Researcher: The target is a sulfotransferase family protein from Gammaproteobacteria: MTSKLTEVSTPPQAAMPKSTLANEQENKVFIIGLPRTGTTSVSVALLEQGLTVAHQAFTKQAFMLADAVSDAPCFSDYQQLDKLFPNAKFVYLDRPLDKWLPSMQMLLGRMLVHLDKDKGRFHPVMKRSFNHCFDIWQVEDVFDEAHLTACYQRHQQQVMSYFAGRDDFISIDISVTGSLAKLLQFIDLAKPDTAEFRQLQYPQLQSQPQNFPQLNFPQLNFPQLNTGRNVASWDEYKHPNKISANASGPDKRKFFDYRL

The starting design is an 82-residue minibinder: MLDEEYSEEVQKVIDEIEEFWRKNFDAENFFEELDKLFEKLEKAMAKSEEWKEFKKEHPGVPDNAKALQGITDGEVFIEFKP

Co-folded model of the target and the binder:
């Protein structure tokens, strides 16, 4: 009998109004920064906010299960994802080029053998996503500084052009104080059943266990632990809300049909 | 149908690959040993009922075709493609 019931069935704790918003549309969050812009740190922060997170996603099911997806294929496929998930929000990670270059060179040094078109063991979606952005299969020297600079600038320019003027896009630099709070305000997601944990977050109760960084306080920075090392550091981080990049579902492990 | 229903022999090799990846990622022989494990997976997959059923449903697939298989982010993937 909801038509005439104007009664407040919700406790005055408005911190829970987001629980009903969870069924509005799974407002996906896509983290579309290039590798080495802090995608692992952001993914960990979102896990600790109670979201389900896939750091990389190569199946339809991974996208369906995750509240947030980061890294491949988001940095290459953001236009196609925008069409597939019209209520999604997009987060660009803006790392200064002079910091990004050496980190990206180090990553490629470890990954390149797996990115080979024919013999590489990485998922085909990952391989083609890296190739799309960095010309892995054709460039003479993928480590060349001028080449990587051009790739970084092209990706940034294309992202900024595509999202120009949109309210569902934000750019952050995770090394800047307040960037986590800015992200959390932008995504405006309800906390799941950790509301009791969130209730303990008001100022007088900031004595929560140190195992969880205090990521929802405006002055908190993203985690600076070794969680952001290379590819293996995400695998080493344990959390019940991690979504497998290869999650299987009704369509098994198929990916979407679109083309880049 | 459901990927969690791999035959016991296939799942055992999957588990072996994932454990190797976690423990040995920085090892000097990493890729050579990883390739040997994937050869083992290919052999197990070729005998599996799930692969045989897939080929019956897709007669255009060559007799010597192999499932697409690899590892990303510490997790083995196997995809049957026509």
């Amino acid at each position: 009998m909801t038509s005439k019931l104007t009664e407040v069935s919700t406790p005055p704790q408005a911190a829970m109004p987001k629980s009903t918003l969870a069924n509005e549309q799974e407002n996906k969050v896509f983290i579309i920064g290039l590798p080495r812009t802090g995608t692992t740190s952001v993914s960990v922060a979102l896990l600790e906010q109670g979201l389900t997170v896939a750091h990389q996603a190569f199946t339809k099911q991974a996208f369906m299960l995750a509240d947030a997806v980061s890294d491949a294929p988001c940095f290459s496929d953001y236009q196609q994802l925008d069409k597939l998930f019209p209520n999604a929000k997009f987060v660009y990670l803006d790392r200064p080029l002079d910091k990004w270059l050496p980190s990206m060179q180090m990553l490629l040094g470890r990954m390149l053998v797996h990115l080979d078109k024919d013999k590489g063991r990485f998922h085909p979606v990952m391989k083609r996503s890296f190739n799309h952005c960095f010309d892995i299969w054709q460039v003479e020297d993928v480590f060349d500084e001028a080449h990587l600079t051009a790739c970084y600038q092209r990706h940034q320019q294309q992202v900024m052009s595509y999202f120009a003027g949109r309210d569902d896009f934000i750019s952050i630099d995770i090394s800047v104080t307040g960037s986590l709070a800015k992200l959390l305000q932008f995504i405006d997601l309800a906390k799941p059943d950790t509301a009791e944990f969130r209730q303990l977050q008001y100022p007088q109760l900031q004595s929560q266990p140190q195992n969880f960084p205090q990521l929802n306080f405006p002055q908190l920075n993203f985690p600076q632990l070794n969680t952001g090392r290379n590819v293996a550091s995400w695998d080493e981080y344990k959390h019940p809300n991690k979504i497998s990049a290869n999650a299987s579902g009704p369509d098994k492990r198929k990916f979407f049909d679109y083309r880049l | 149908m459901l990927d969690e229903e791999y035959s016991e022999e296939v799942q055992k090799v999957i588990d072996e690959i994932e454990e190797f990846w976690r423990k040995n990622f920085d090892a000097e022989n990493f890729f050579e040993e990883l390739d040997k494990l994937f050869e083992k997976l290919e052999k197990a997959m070729a005998k599996s009922e799930e692969w045989k059923e897939f080929k019956k449903e897709h007669p255009g697939v060559p007799d010597n075709a192999k499932a697409l298989q690899g590892i990303t982010d510490g997790e083995v993937f196997i995809e049957f493609k026509p």

Where do they meet?

Modeller: The binder's Phe25 and Asp26 meet target Arg110, and its second helix lies against target Val113, His114 and Arg121. Its strands cover the target's Arg121 to Pro124 stretch and reach Phe58, Met126, Ser244 and Asn246. All structures and outcomes here are computed predictions, untested by experiment.

Researcher: Is the F31N mutant predicted to outperform the starting design?

Modeller: Yes, by a wide margin, and it is carried forward. In the binder's second helix, Phe31 rests against target Val113 and His114, whereas Asn31 rests only against Val113. The aromatic ring may be too bulky to sit comfortably beside this target helix.

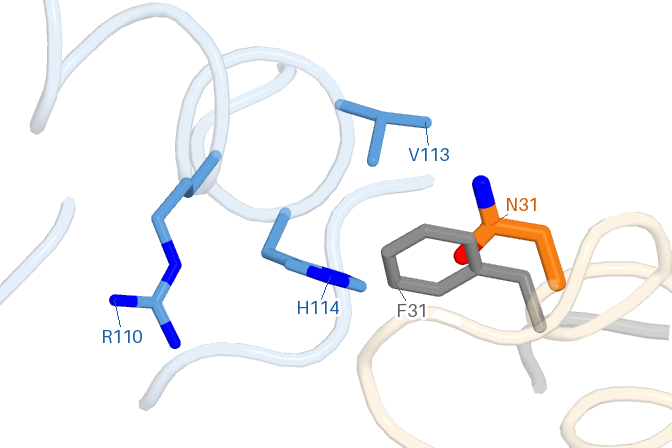
F31N is shown with the old side chain in gray, the new one in orange, and target Arg110, Val113 and His114 in blue. Each close-up shows one of several predicted models, with close polar atoms joined by dashes; only those that persist from model to model count as bonds in the text.

Researcher: Will L2S/D73R let the modelled binder engage more strongly?

Modeller: Yes, stronger binding is predicted, and both substitutions stay. Binder Ser2 just grazes target Ser248, where Leu2 has no lasting contact. In the loop between the binder's strands, Asp73 only brushes the target, but Arg73 lies against target His55, Gln56, Trp234 and Ala245, hydrogen-bonds to the Val231 backbone and forms a salt bridge with Asp235. Binder Thr72 also gains a backbone hydrogen bond to target Asn246. Arginine's reach and charge plausibly help, though this mutant cannot separate the substitutions.

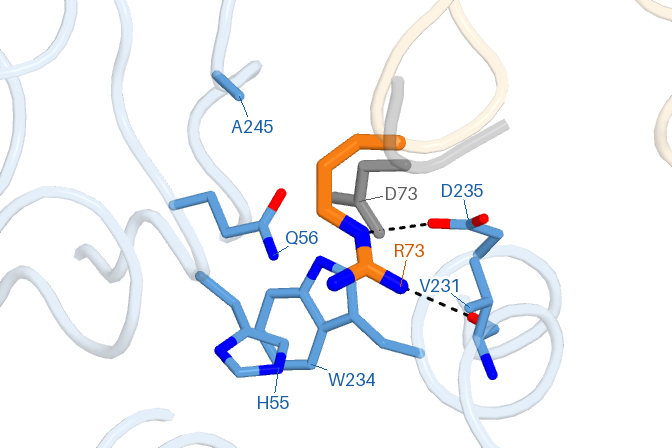
D73R is shown with target His55, Gln56, Val231, Trp234, Asp235 and Ala245.

Researcher: Does F25W/F38P enhance predicted binding?

Modeller: No, it greatly reduces predicted binding. Binder Phe25, in a loop, leans on target Arg110, and Phe38 leans on target Arg121, but the mutant cannot be placed reliably. Proline may break the second helix, or tryptophan may crowd the loop.

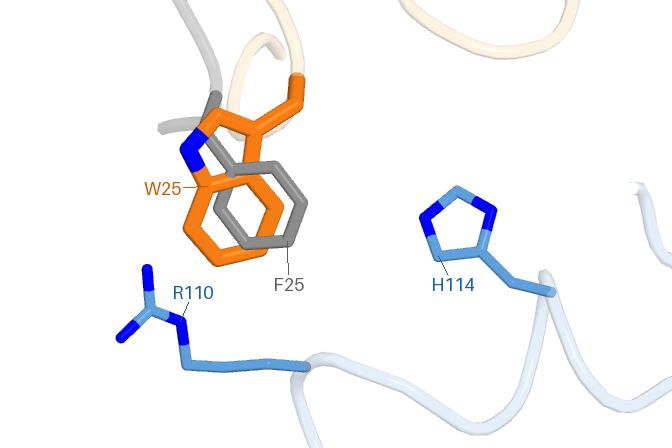
F25W is shown with target Arg110 and His114.

Researcher: Is M1Y/E79F likely to strengthen binding?

Modeller: No, it is expected to weaken it. Binder Tyr1 skims target Asp251, while Met1 has no steady partner. On the binder's second strand, Glu79 hydrogen-bonds to target His123 and touches Arg253; Phe79 instead rests on His123 and Pro124. Losing that polar pairing may be the cost, but neither substitution is isolated.

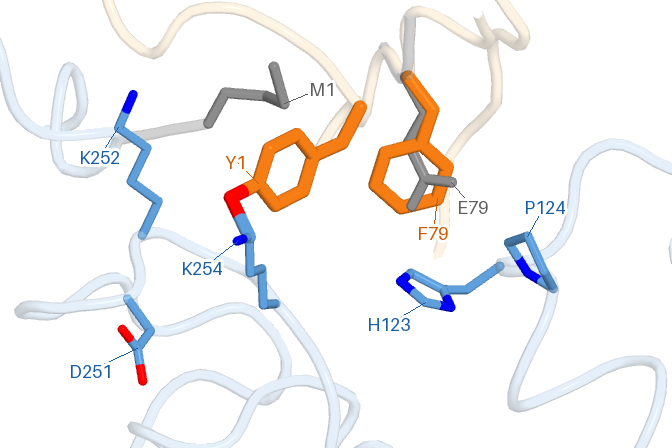
E79F and M1Y are shown near target His123, Pro124 and Asp251, with the old binder laid onto the new pose.

Researcher: Is R73K/I78R predicted to outperform the best design so far?

Modeller: No, it is predicted to underperform badly. Beforehand, binder Arg73 pairs with target Asp235 and the strand residue Ile78 grazes target Lys252; afterwards, no dependable arrangement emerges. Lysine keeps the charge but lacks arginine's flat, hydrogen-bonding head, although the new Arg78 could also be responsible.

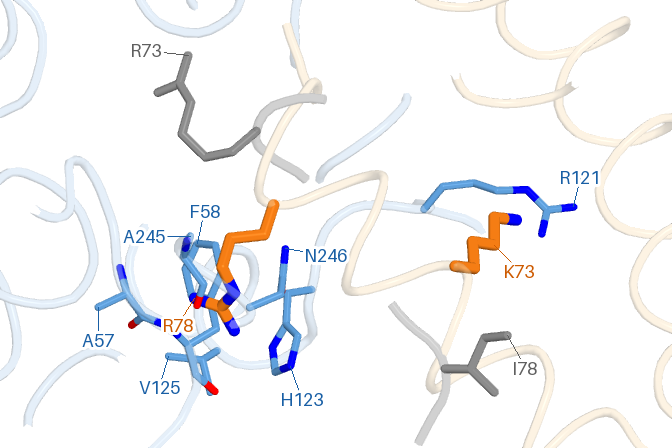
R73K/I78R is laid onto the earlier pose, near target Phe58, Arg121, His123 and Asn246.

Researcher: Will Q69F give stronger engagement in the predictions?

Modeller: No, much weaker engagement is predicted. Both side chains, on the binder's first strand, only brush target Arg121. Elsewhere, binder Glu79 loses its hydrogen bond to target His123, while binder Glu4 gains a salt bridge with target Arg253. These contacts do not explain so large a drop.

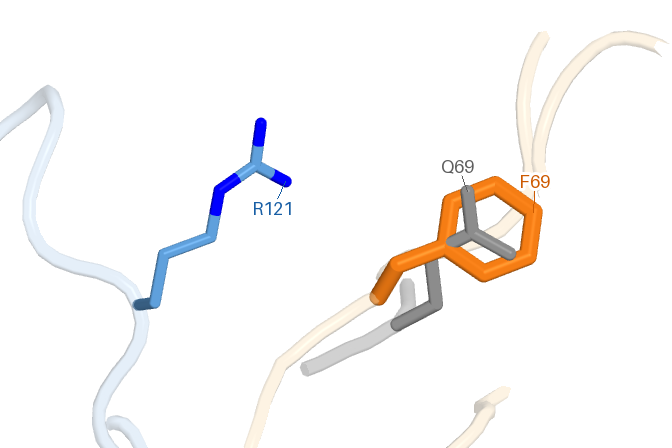
Q69F is shown with target Arg121.

Researcher: Does R73D enhance computed binding?

Modeller: No, computed binding falls. Of binder Arg73's partners, Asp73 keeps only target Gln56. The binder shifts, losing its hydrogen bonds from Thr72 to target Asn246 and from Glu79 to target His123. Since Ser2 remains, this reversal shows that arginine itself contributes, probably because aspartate is too short and shares the charge of target Asp235.

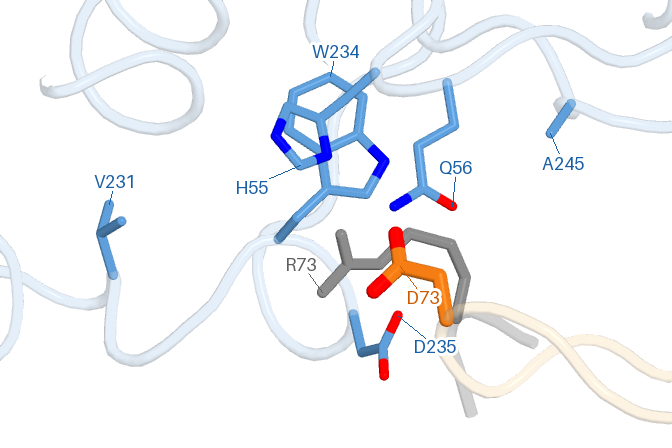
R73D is shown with target His55, Gln56, Trp234 and Asp235.

Researcher: Is R73D/E75S likely to strengthen binding?

Modeller: No, it is predicted to weaken it sharply. Binder Asp73 again keeps only target Gln56. On the second strand, Glu75 hydrogen-bonds to target Ser244, whereas Ser75 merely grazes target Asn246. The drop exceeds that of R73D alone, suggesting that glutamate's reach matters.

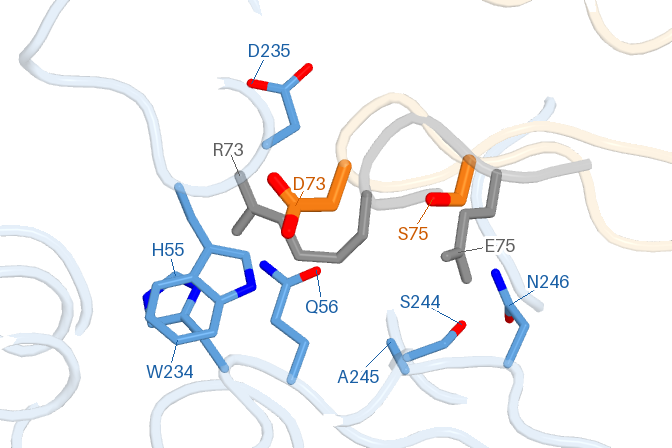
R73D/E75S is shown with target Gln56, Asp235, Ser244 and Asn246.

Researcher: Is L34M expected to outperform the best design so far?

Modeller: No, it is expected to underperform. In the binder's second helix, Leu34 lightly touches target His114 and Arg121, and Met34 only Arg121. Binder Arg73 also slips off target His55 and Trp234, so the harm may be indirect.

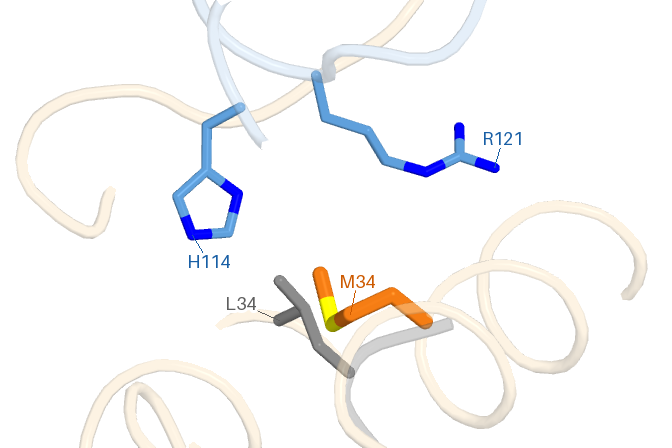
L34M is shown with target His114 and Arg121.

Researcher: Will E75P let the modelled binder engage more strongly?

Modeller: No, far less strongly, by prediction. Proline cannot reproduce binder Glu75's hydrogen bond to target Ser244, and the mutant finds no convincing placement. Its ring probably distorts the strand as well.

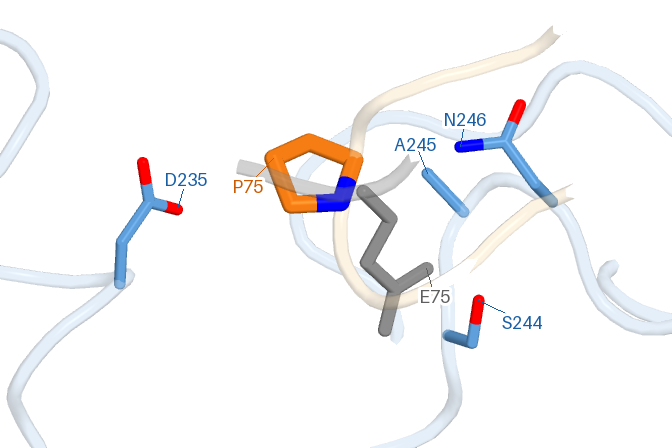
E75P is laid onto the earlier pose, beside target Asp235, Ser244, Ala245 and Asn246.

Researcher: Does M1W enhance predicted binding?

Modeller: No, predicted binding is essentially unaltered, so Met1 stays. Neither residue at the binder's tip holds on to the target, so the added bulk seems to go unused.

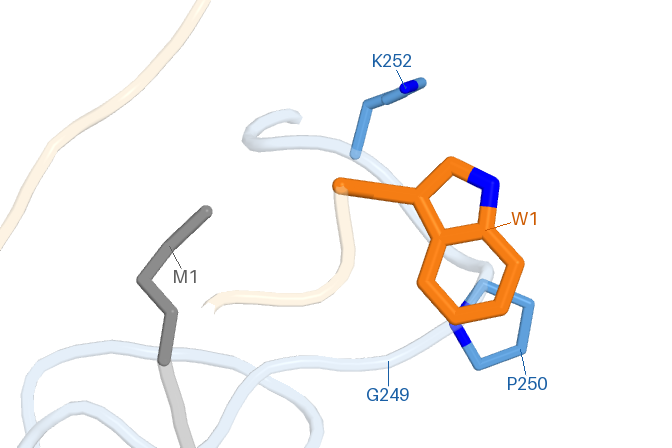
M1W is shown near target Gly249, Pro250 and Lys252, with the old binder laid onto the new pose.

Researcher: Is I71V/R73I likely to strengthen binding?

Modeller: No, a large weakening is predicted. Binder Val71 keeps Ile71's backbone hydrogen bond with target Arg121 and adds contact with Arg121 and Phe122. Binder Ile73 abandons arginine's partners for target Phe122 and Met126. The binder moves, and its Thr72 loses hydrogen bonds to target His123 and Asn246. The pair's new nonpolar contacts apparently cannot replace the polar ones.

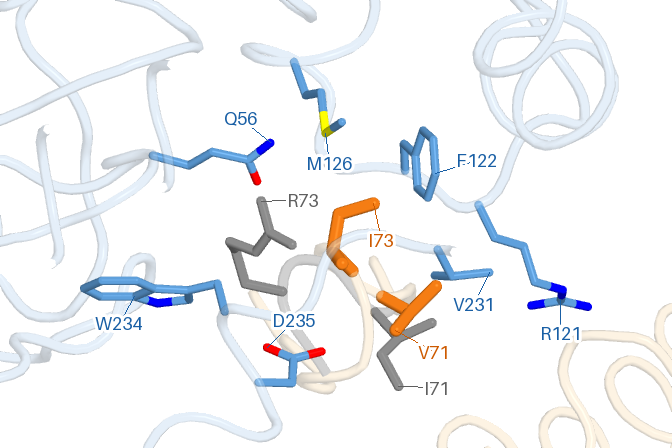
I71V/R73I is shown with target Arg121, Phe122, Met126 and Asp235.

Researcher: Is R73L predicted to outperform the best design so far?

Modeller: No, it is predicted to underperform. Binder Leu73 retains only target Gln56, giving up the Asp235 salt bridge and Val231 hydrogen bond, and binder Thr72 loses its bond to target Asn246. Simply avoiding a negative charge here seems insufficient.

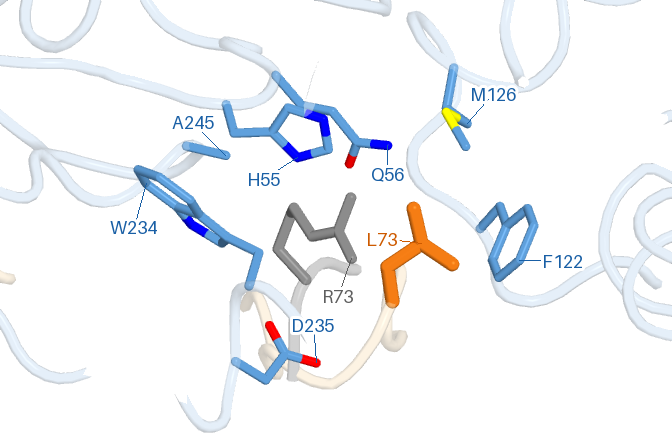
R73L is shown with target His55, Gln56, Trp234 and Asp235.

Researcher: Will N31D give stronger engagement in the predictions?

Modeller: No, weaker engagement is predicted. Binder Asn31 by now only skims target Val113 and His114, as does Asp31. The binder's hydrogen bonds from Thr72 to target Asn246 and Glu79 to target His123 disappear, though its Tyr6 gains one to target Arg253. The side chains are similar in size, so charge may be the problem.

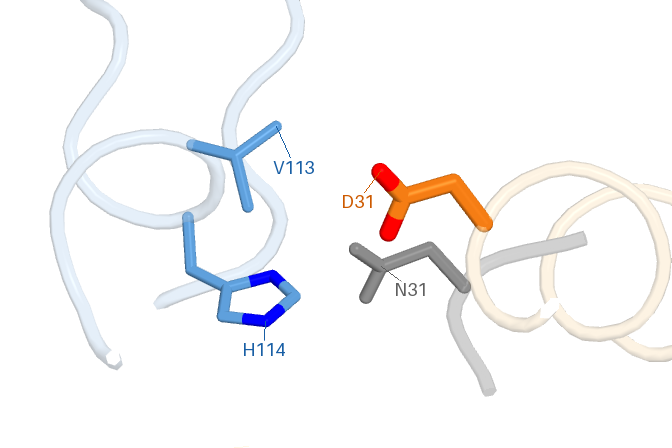
N31D is shown with target Val113 and His114.

Researcher: Does N31V enhance computed binding?

Modeller: Yes, computed binding improves, making this the best design so far. Binder Val31 settles against target Val113, which Asn31 only brushes, and the pose adjusts. A compact nonpolar side chain probably suits that neighbour without phenylalanine's bulk.

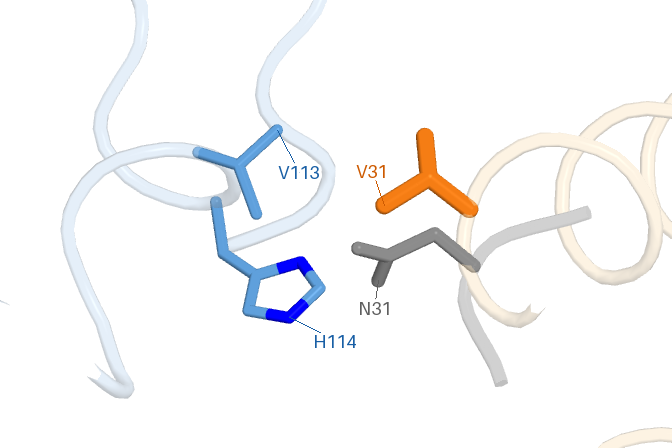
N31V is shown with target Val113 and His114.

Researcher: Is T72A likely to strengthen binding?

Modeller: No, it is expected to weaken it severely. On the binder's first strand, Thr72 nestles against target Phe58 and Met126 and hydrogen-bonds to the His123 backbone. With alanine, the binder's position becomes uncertain. Threonine offers both a methyl and a hydroxyl group, which seems to suit this mixed surface.

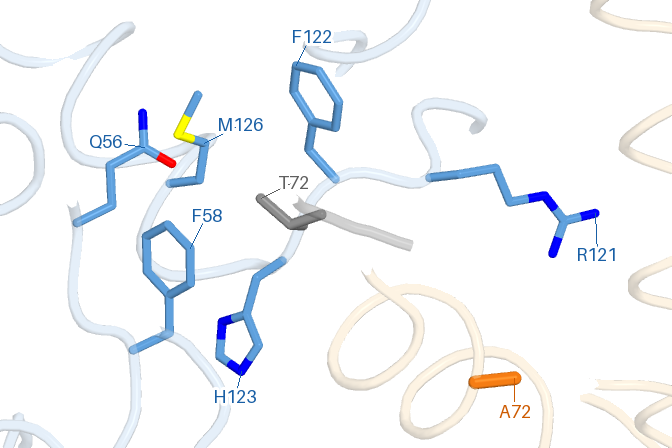
T72A is laid onto the earlier pose, beside target Phe58, His123 and Met126.

Researcher: Is N29G predicted to outperform the best design so far?

Modeller: No, predicted performance is on par, and Asn29 stays. The pose shifts, but neither residue in this binder loop makes lasting contact with the target.

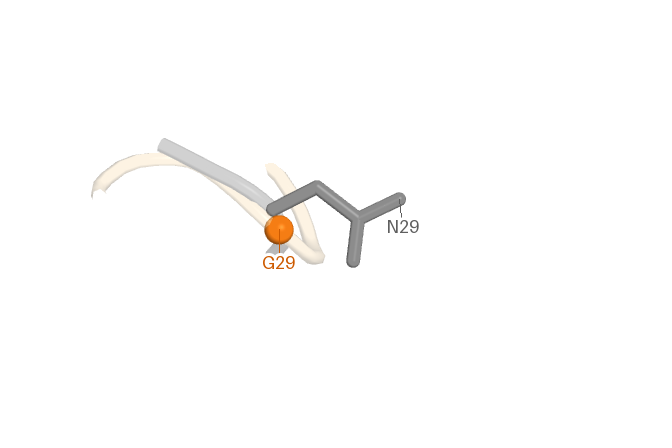
N29G is shown with no target residue close enough to draw.

Researcher: Which design is best overall?

Modeller: The one carrying L2S/F31V/D73R, with a confidently modelled interface and far better predicted binding than the start: MSDEEYSEEVQKVIDEIEEFWRKNFDAENFVEELDKLFEKLEKAMAKSEEWKEFKKEHPGVPDNAKALQGITRGEVFIEFKP

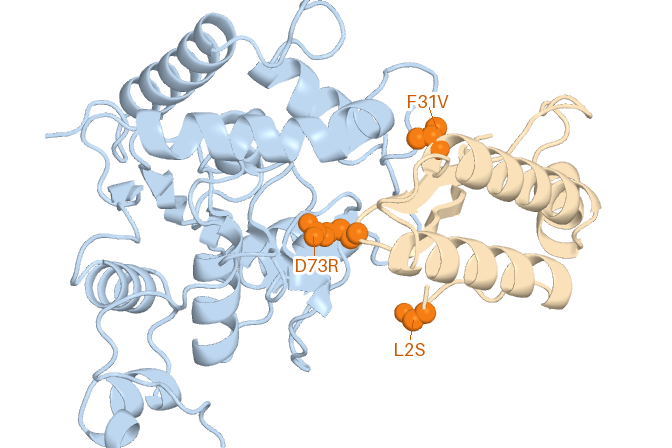
The final complex shows the target in pale blue, the binder in pale orange, and side chains that differ from the start as orange spheres.

Researcher: What does this target want from a binder?

Modeller: The predictions favor arginine at binder position 73, reaching target Asp235 and lying against His55, Gln56 and Trp234. They favor threonine at 72 for target Phe58, Met126 and the His123 backbone, glutamate at 75 for target Ser244, and a small uncharged residue at 31, with valine the best of those tried.

Other modelled contacts look worth keeping, though none is tested alone: binder Glu79 with target His123 and Arg253; binder Asp35, Phe38 and the Ile71 backbone with target Arg121; and binder Trp21, Phe25, Phe30 and Phe77 along the target's Arg110 to Pro124 region.

The predictions disfavor aspartate or leucine at binder position 73, alanine at 72, proline at 75, and phenylalanine or aspartate at 31. Even lightly touching positions can be sensitive, as Q69F and L34M show, while single substitutions at the non-contacting positions 1 and 29 bring no predicted gain.